# Reading a minibinder's interface with HupH

The starting design is a 66-residue minibinder that lays its third helix across strands and loops of its target, the HupH hydrogenase expression protein C-terminal domain-containing protein from Thioalkalivibrio.

Target sequence: MSGLDGIPVRIEAPEFDGEDVITGMADALLREIHAHLVNLHERSESHTIDLKGLPLTEADRRQLREALGRGEVSMTVEAAGPTEAYETAYGGVWWIDYQNLLGSTALTHIEIARVPAIAPTHPEDIADALERLGEALNDRKPQTDNPPPD

Starting binder: SYDDYLLTKEELEEVLARLESMEDTEDVAGLILGTEKGINMYEKGRVKKRQIITLGIFINSFFKSQ

This is the structural model for those sequences.
Amino acid sequence: MSGLDGIPVRIEAPEFDGEDVITGMADALLREIHAHLVNLHERSESHTIDLKGLPLTEADRRQLREALGRGEVSMTVEAAGPTEAYETAYGGVWWIDYQNLLGSTALTHIEIARVPAIAPTHPEDIADALERLGEALNDRKPQTDNPPPD
Amino acid sequence: SYDDYLLTKEELEEVLARLESMEDTEDVAGLILGTEKGINMYEKGRVKKRQIITLGIFINSFFKSQ
């Protein structure tokens, strides 16, 4: 009669990381991006795909990033953390990584647009700059190093 | 429209109260810090709209994932 306590000594199953699985989501997203590019081209309609809410593995994310490639425009926006945006090899398709103040949470957007919506200066920031620069100019004395000609 | 992410001070105060009632996770702590910073910008009268919009994007993404 064998003891019941001896059934499992140790379970050493190989760990399987599902984040290495390619699920086909990258291909599906590329088709969606193409459809949004049609809308951008024909109707000037922009669109944003938020990758955080999608069932993407890390392998899917790498596959998508590599398929999109990289174009000639990149920018950094110093906001709550560094926001890194770059145009992919496909004009109008942007890869945007947002980082928070703690730096531990990443949020990625694929934006189909002529320019990322975060890049243009907000009209209220322009109005503020007009006021501040105007005030600064009021404090400056007119001067020149070139005296008037005779 | 990214203007939808340009939260008012009052909206940020509502977000802060909501976050403070939640479990104390790293994500919640980070959003509390960001939201407090956003409120402080309004109180000082020097609001950089792009920074508030970015905060609004984080807030929306977080609550959408709950």

Along that helix, binder Lys49 meets the acidic target residues Glu124 and Asp125, binder Arg50 reaches a target loop, and binder Thr54, Ile57 and Phe58 gather around target Tyr98. All structures and binding outcomes here are computed, not measured. Every mutation is in the binder, and each design builds on, and is compared with, the best design so far.

## Arg50Val

Arg50 touches target Val77 and hydrogen-bonds to the backbone of target Ile118, Ala119 and Pro120. Does valine make the binder less effective?

Yes, predicted binding is far worse, with no reliable pose. Valine cannot make those side-chain hydrogen bonds, which may anchor the helix.

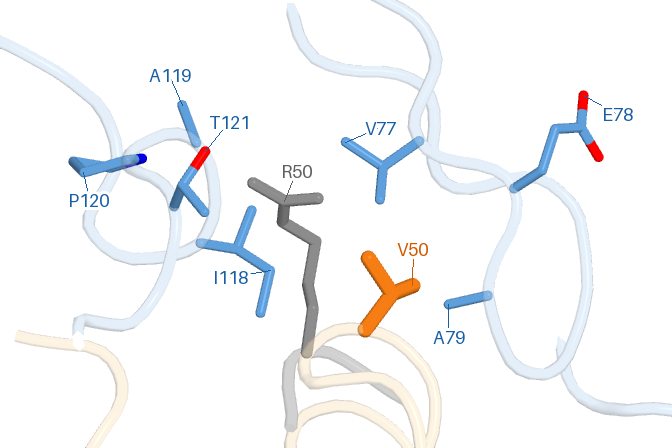
Arg50Val overlaid on the earlier pose near target Ile118, Ala119 and Pro120, with the old side chain gray, the new one orange and target residues blue. In every panel, a dashed line is a polar contact in that particular model; only those that persist from model to model count as bonds in the text.

## Lys37Leu and Lys49Asn

Lys37 grazes target Leu101, while Lys49 forms a salt bridge with target Glu124. How does binding compare after both mutations?

It is predicted to be comparable. Leu37 makes no lasting contact, and Asn49 hydrogen-bonds to target Asp125, perhaps offsetting the lost bridge.

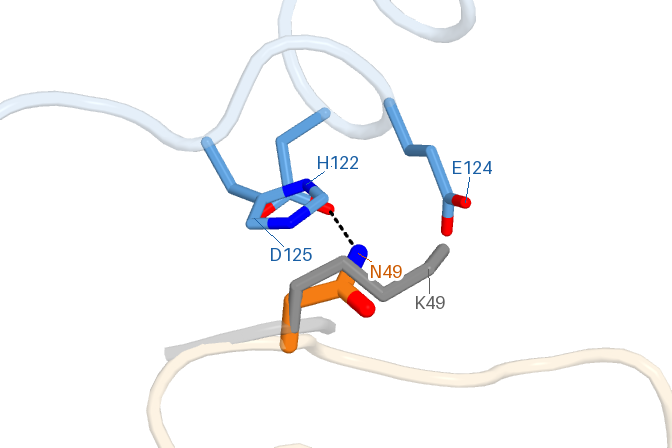
Lys49Asn beside target His122, Glu124 and Asp125.

## Lys49Gln

Lys49 also lies along target His122 and Asp125. Does binding rise with glutamine?

No, the prediction stays flat. Gln49 keeps these neighbours and hydrogen-bonds to target Glu124, suggesting that the charge is dispensable.

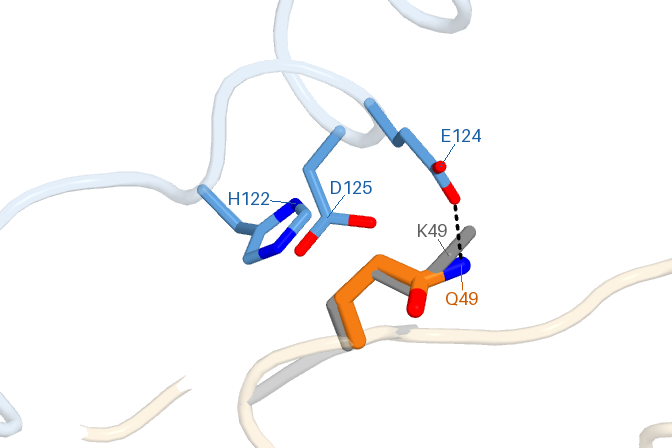
Lys49Gln beside target His122, Glu124 and Asp125.

## Gly34Val

Gly34, in the second helix, brushes target Leu101. Does valine weaken binding?

Yes, predicted binding falls sharply, and no dependable pose emerges. The faint original contact does not explain this, though there may be no room for a branched side chain.

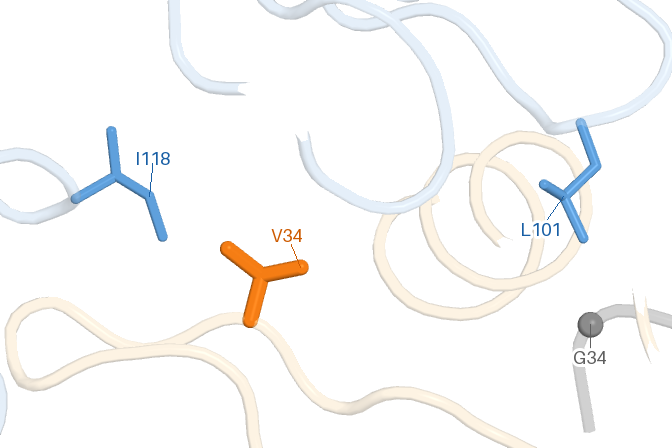
Gly34Val overlaid on the earlier pose near target Leu101 and Ile118.

## Thr8Ser and Gly30Gln

Loop residue Thr8 has no lasting target contact, and second-helix Gly30 skims target Leu102. How does the binder fare with both replaced?

Modelled binding is about the same. Ser8 stays uninvolved and Gln30 only brushes target Asn100, Leu101 and Leu102, probably too lightly to matter.

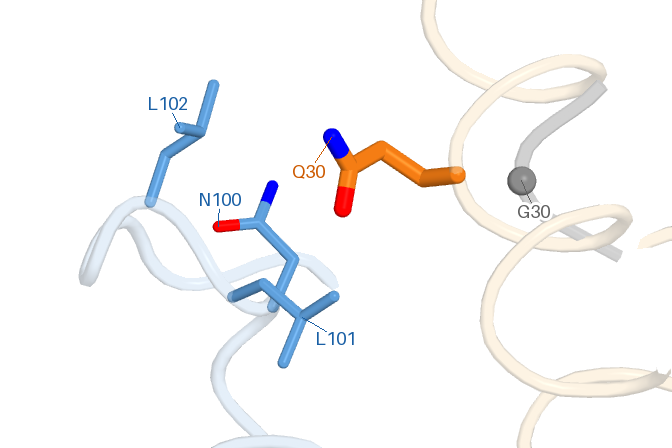
Gly30Gln near target Asn100, Leu101 and Leu102.

## Arg50Tyr and Ile57Leu

Arg50 holds the target's loop backbone, while Ile57 rests against target Tyr98. Does this pair raise binding?

No, predicted binding drops steeply, leaving the pose uncertain. Losing arginine's hydrogen bonds is a likely cause, although this design cannot separate the mutations.

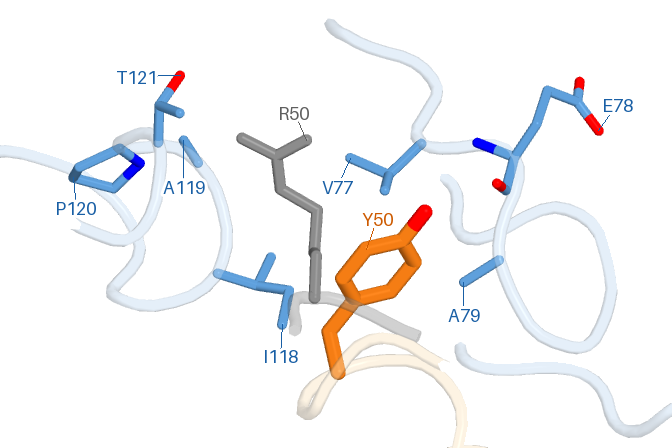
Arg50Tyr overlaid on the earlier pose near target Val77 and Ile118 through Thr121.

## Arg50Phe

Arg50 also leans on the nonpolar target residues Val77 and Ile118. Is phenylalanine less effective there?

Yes, far less in the prediction, which finds no convincing pose. Nonpolar bulk apparently cannot replace a flexible side chain that donates hydrogen bonds to backbone carbonyls.

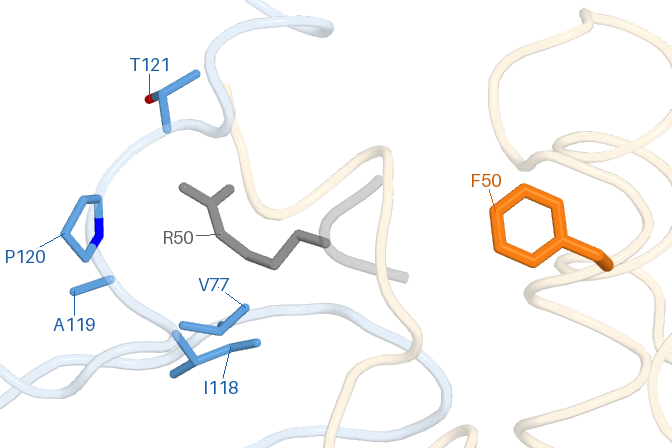
Arg50Phe overlaid on the earlier pose near target Val77 and Ile118 through Thr121.

## Lys49Met and Thr54Ile

Lys49 pairs with target Glu124, and Thr54 touches target Ala79 and Tyr98. How does a design with both mutations compare?

It is predicted to bind better and becomes the best design so far. Met49 keeps its neighbours without the salt bridge, Ile54 adds target Val77, and binder Tyr2 gains a hydrogen bond to target Thr48. Isoleucine plausibly suits this nonpolar patch, but neither mutation is tested alone.

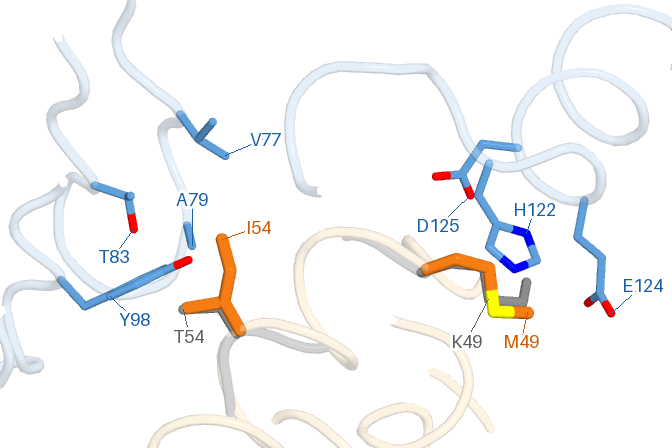
Lys49Met and Thr54Ile with target Val77, Ala79, Tyr98 and Glu124.

## Arg46His and Val47Lys

Loop residue Arg46 forms a salt bridge with target Asp128 but sits near the like-charged target Arg132. Val47 grazes target Asp125. Does replacing both increase binding?

No, computed binding stays level. His46 loses steady contact, Lys47 just reaches the acidic patch, and hydrogen bonds shift elsewhere. Lost attraction and relieved repulsion may cancel.

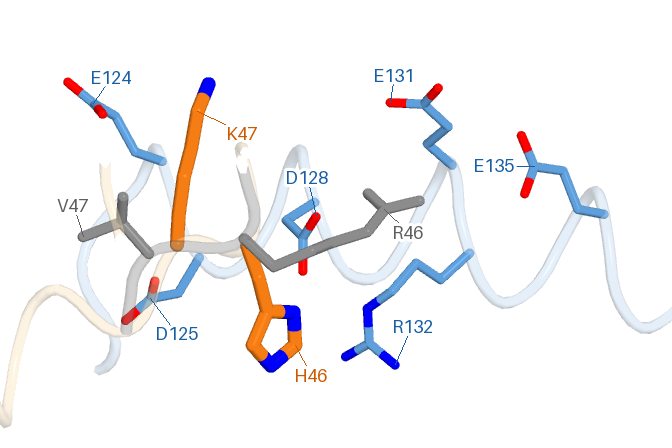
Arg46His and Val47Lys near target Asp125, Asp128 and Arg132.

## Arg50Asn and Ile54Met

Arg50 still grips the target loop, and Ile54 sits against target Val77, Ala79 and Tyr98. Do these mutations impair binding?

Yes, severely in the prediction, with no trustworthy pose. Asparagine is polar but probably too short to replace arginine, and Met54 may contribute too.

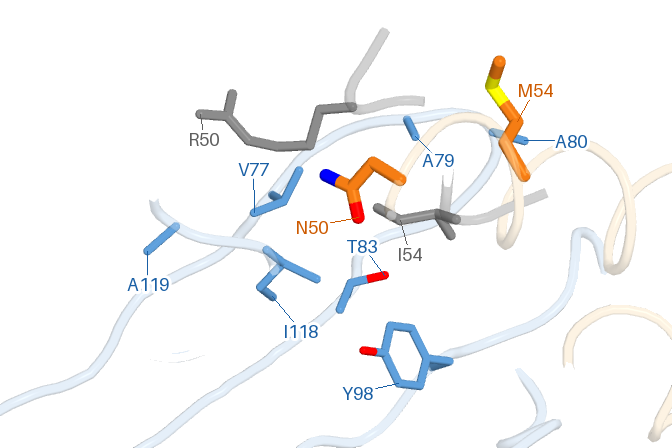
Arg50Asn and Ile54Met overlaid on the earlier pose near target Val77, Tyr98 and Ile118.

## Ala29Arg and Met49Lys

Second-helix Ala29 has no persistent target contact, while Met49 lies along target His122, Glu124 and Asp125. How does binding compare with both made positive?

Predicted binding improves, and both mutations carry forward. Lys49 restores the salt bridge with target Glu124, and Arg29 brushes target Leu102. Binder Glu26 and Lys37 gain hydrogen bonds to target Ser104 and the Ala79 backbone, respectively. The benefit could come from either helix.

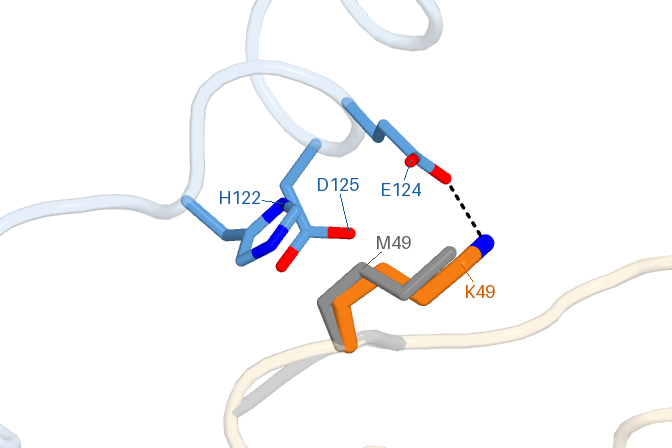
Met49Lys beside target His122, Glu124 and Asp125.

## Tyr2Asn and Ser65Trp

Tyr2, in the opening loop, contacts target Thr48, Ala117 and Ile118. Ser65, late in the third helix, grazes target Lys52. Does binding rise when both change?

No, it is predicted to fall. Trp65 gains contacts with target Asp50, Lys52 and Gly53, while Asn2 bonds to the backbone of target Ala117 but loses Thr48 and Ile118. Removing the tyrosine may cost more than the additions repay.

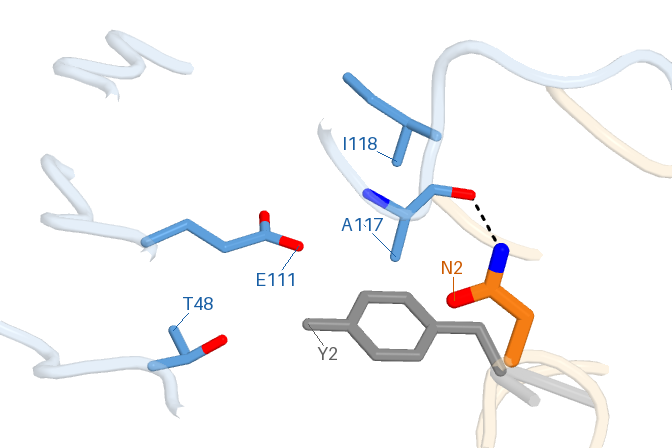
Tyr2Asn near target Thr48, Ala117 and Ile118.

## Phe58Met

Phe58 covers target Tyr98, Gln99, Asn100, Ala106 and Leu107. How does methionine compare?

Modelled binding is better, making this the best design so far. Met58 retains target Tyr98, Asn100 and Ala106, and binder Leu55 now meets target Ala80. A slimmer, flexible side chain may let the helix settle more comfortably.

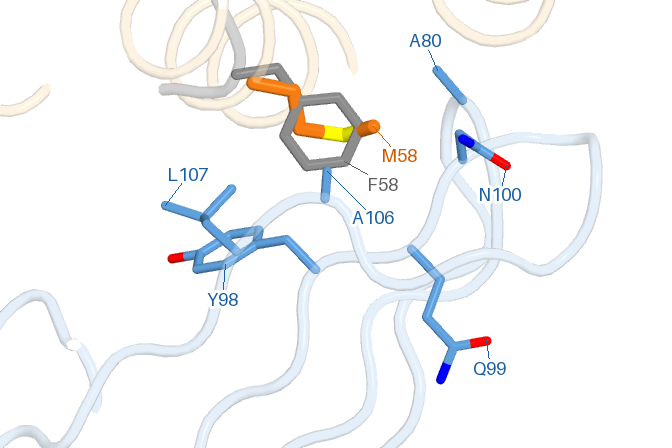
Phe58Met among target Ala80, Tyr98, Asn100 and Ala106.

## Ile54Leu and Ile57Val

Ile54 nestles among target Val77, Ala79, Tyr98 and Ile118, and Ile57 meets target Tyr98 and Leu107. Do these swaps strengthen binding?

No, predicted binding falls a long way. Both positions keep their partners and Leu54 adds target Thr83, although binder Met58 shifts from target Asn100 to Ala80. The contacts do not explain so large a loss, so precise side-chain shape may matter.

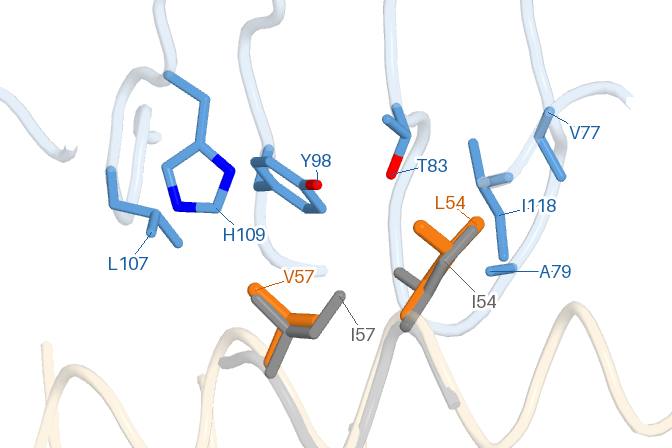
Ile54Leu and Ile57Val with target Val77, Thr83, Tyr98 and Leu107.

## Tyr2Pro and Ile54Gln

Tyr2 rests on target Ala117 and Ile118, while Ile54 covers the patch around target Val77. Does this pair make the binder less effective?

Yes, expected binding is far weaker. Pro2 keeps only target Ala117. Gln54 hydrogen-bonds to target Thr83 and the Gly81 backbone but leaves Val77 and Ile118. The new bonds probably cannot repay the lost nonpolar contact.

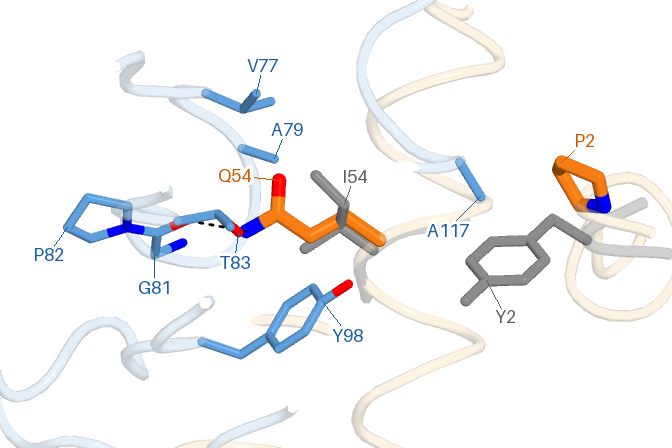
Tyr2Pro and Ile54Gln with target Val77, Gly81, Thr83 and Ala117.

## Ile57Leu

Ile57 touches target Tyr98 and Leu107. How does leucine compare when introduced alone?

Predicted binding is similar. Leu57 keeps target Tyr98, suggesting that its contact with Leu107 is expendable and that Arg50Tyr drove the earlier paired loss.

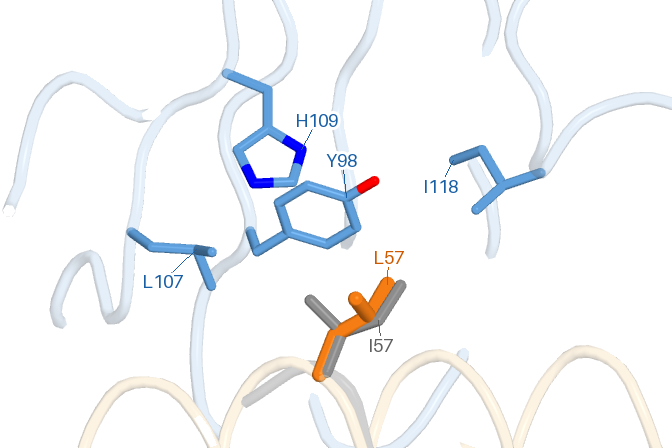
Ile57Leu near target Tyr98 and Leu107.

## Lys49His

Lys49 again forms its salt bridge with target Glu124. Does histidine raise binding?

No, computed binding holds steady. His49 keeps the same neighbours and adds a hydrogen bond to target Asp125, which may compensate for the bridge.

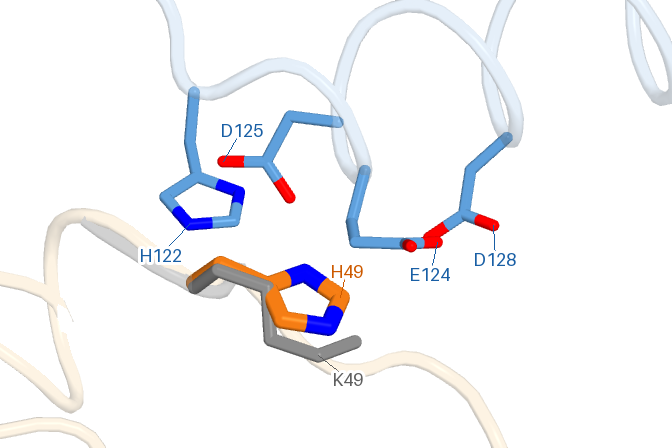
Lys49His beside target His122, Glu124 and Asp125.

## Met58Trp

Met58 lies against target Tyr98, Asn100 and Ala106. Does tryptophan weaken binding?

Yes, predicted binding is worse. Trp58 spreads to target Ala80, Gln99 and Leu107, but binder Leu55 and Ile57 lose target Ala80 and Leu107, respectively. The large ring may displace its neighbours.

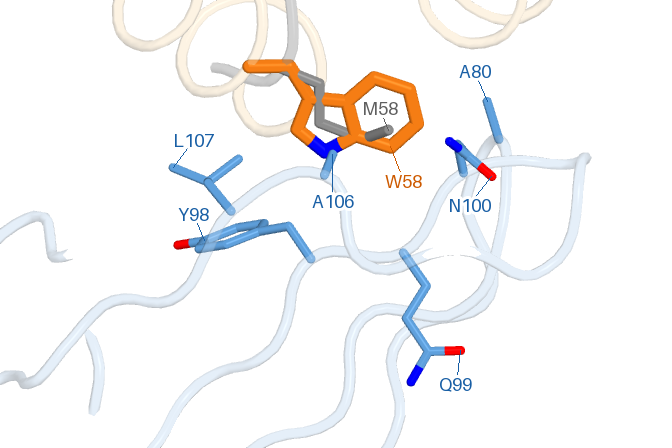
Met58Trp among target Ala80, Tyr98, Gln99 and Leu107.

## What this target wants from a binder

The best design overall carries Ala29Arg, Thr54Ile and Phe58Met. It is predicted to bind far better than the start, with a confidently modelled interface.

Final binder: SYDDYLLTKEELEEVLARLESMEDTEDVRGLILGTEKGINMYEKGRVKKRQIIILGIMINSFFKSQ

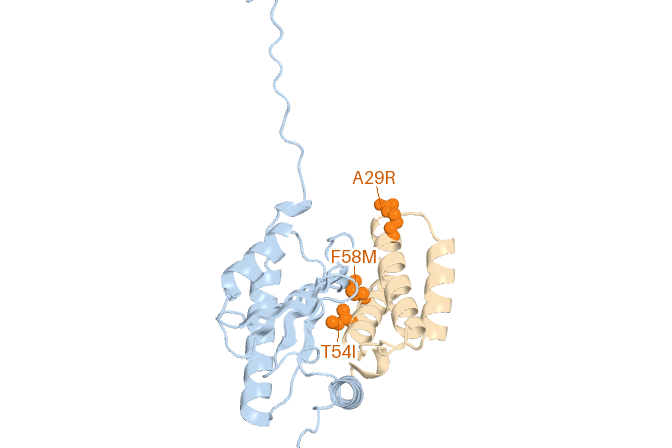
The final complex, with the target pale blue, the binder pale orange and side chains that differ from the start as orange spheres.

The predictions favor a third helix anchored by Arg50, which hydrogen-bonds to the target loop around Ile118. They also favor isoleucine at binder position 54 against target Val77, Ala79 and Tyr98, isoleucine or leucine at 57, and methionine over aromatic rings at 58. Binder position 49 is tolerant, with glutamine and histidine each matching lysine.

On the binder's flanks, the predictions support keeping Gly34 and, less certainly, Tyr2 and Arg29. They argue against replacing Arg50, putting valine at 34 or tryptophan at 58, and, on the evidence of paired mutations only, exchanging Ile54 for leucine, methionine or glutamine.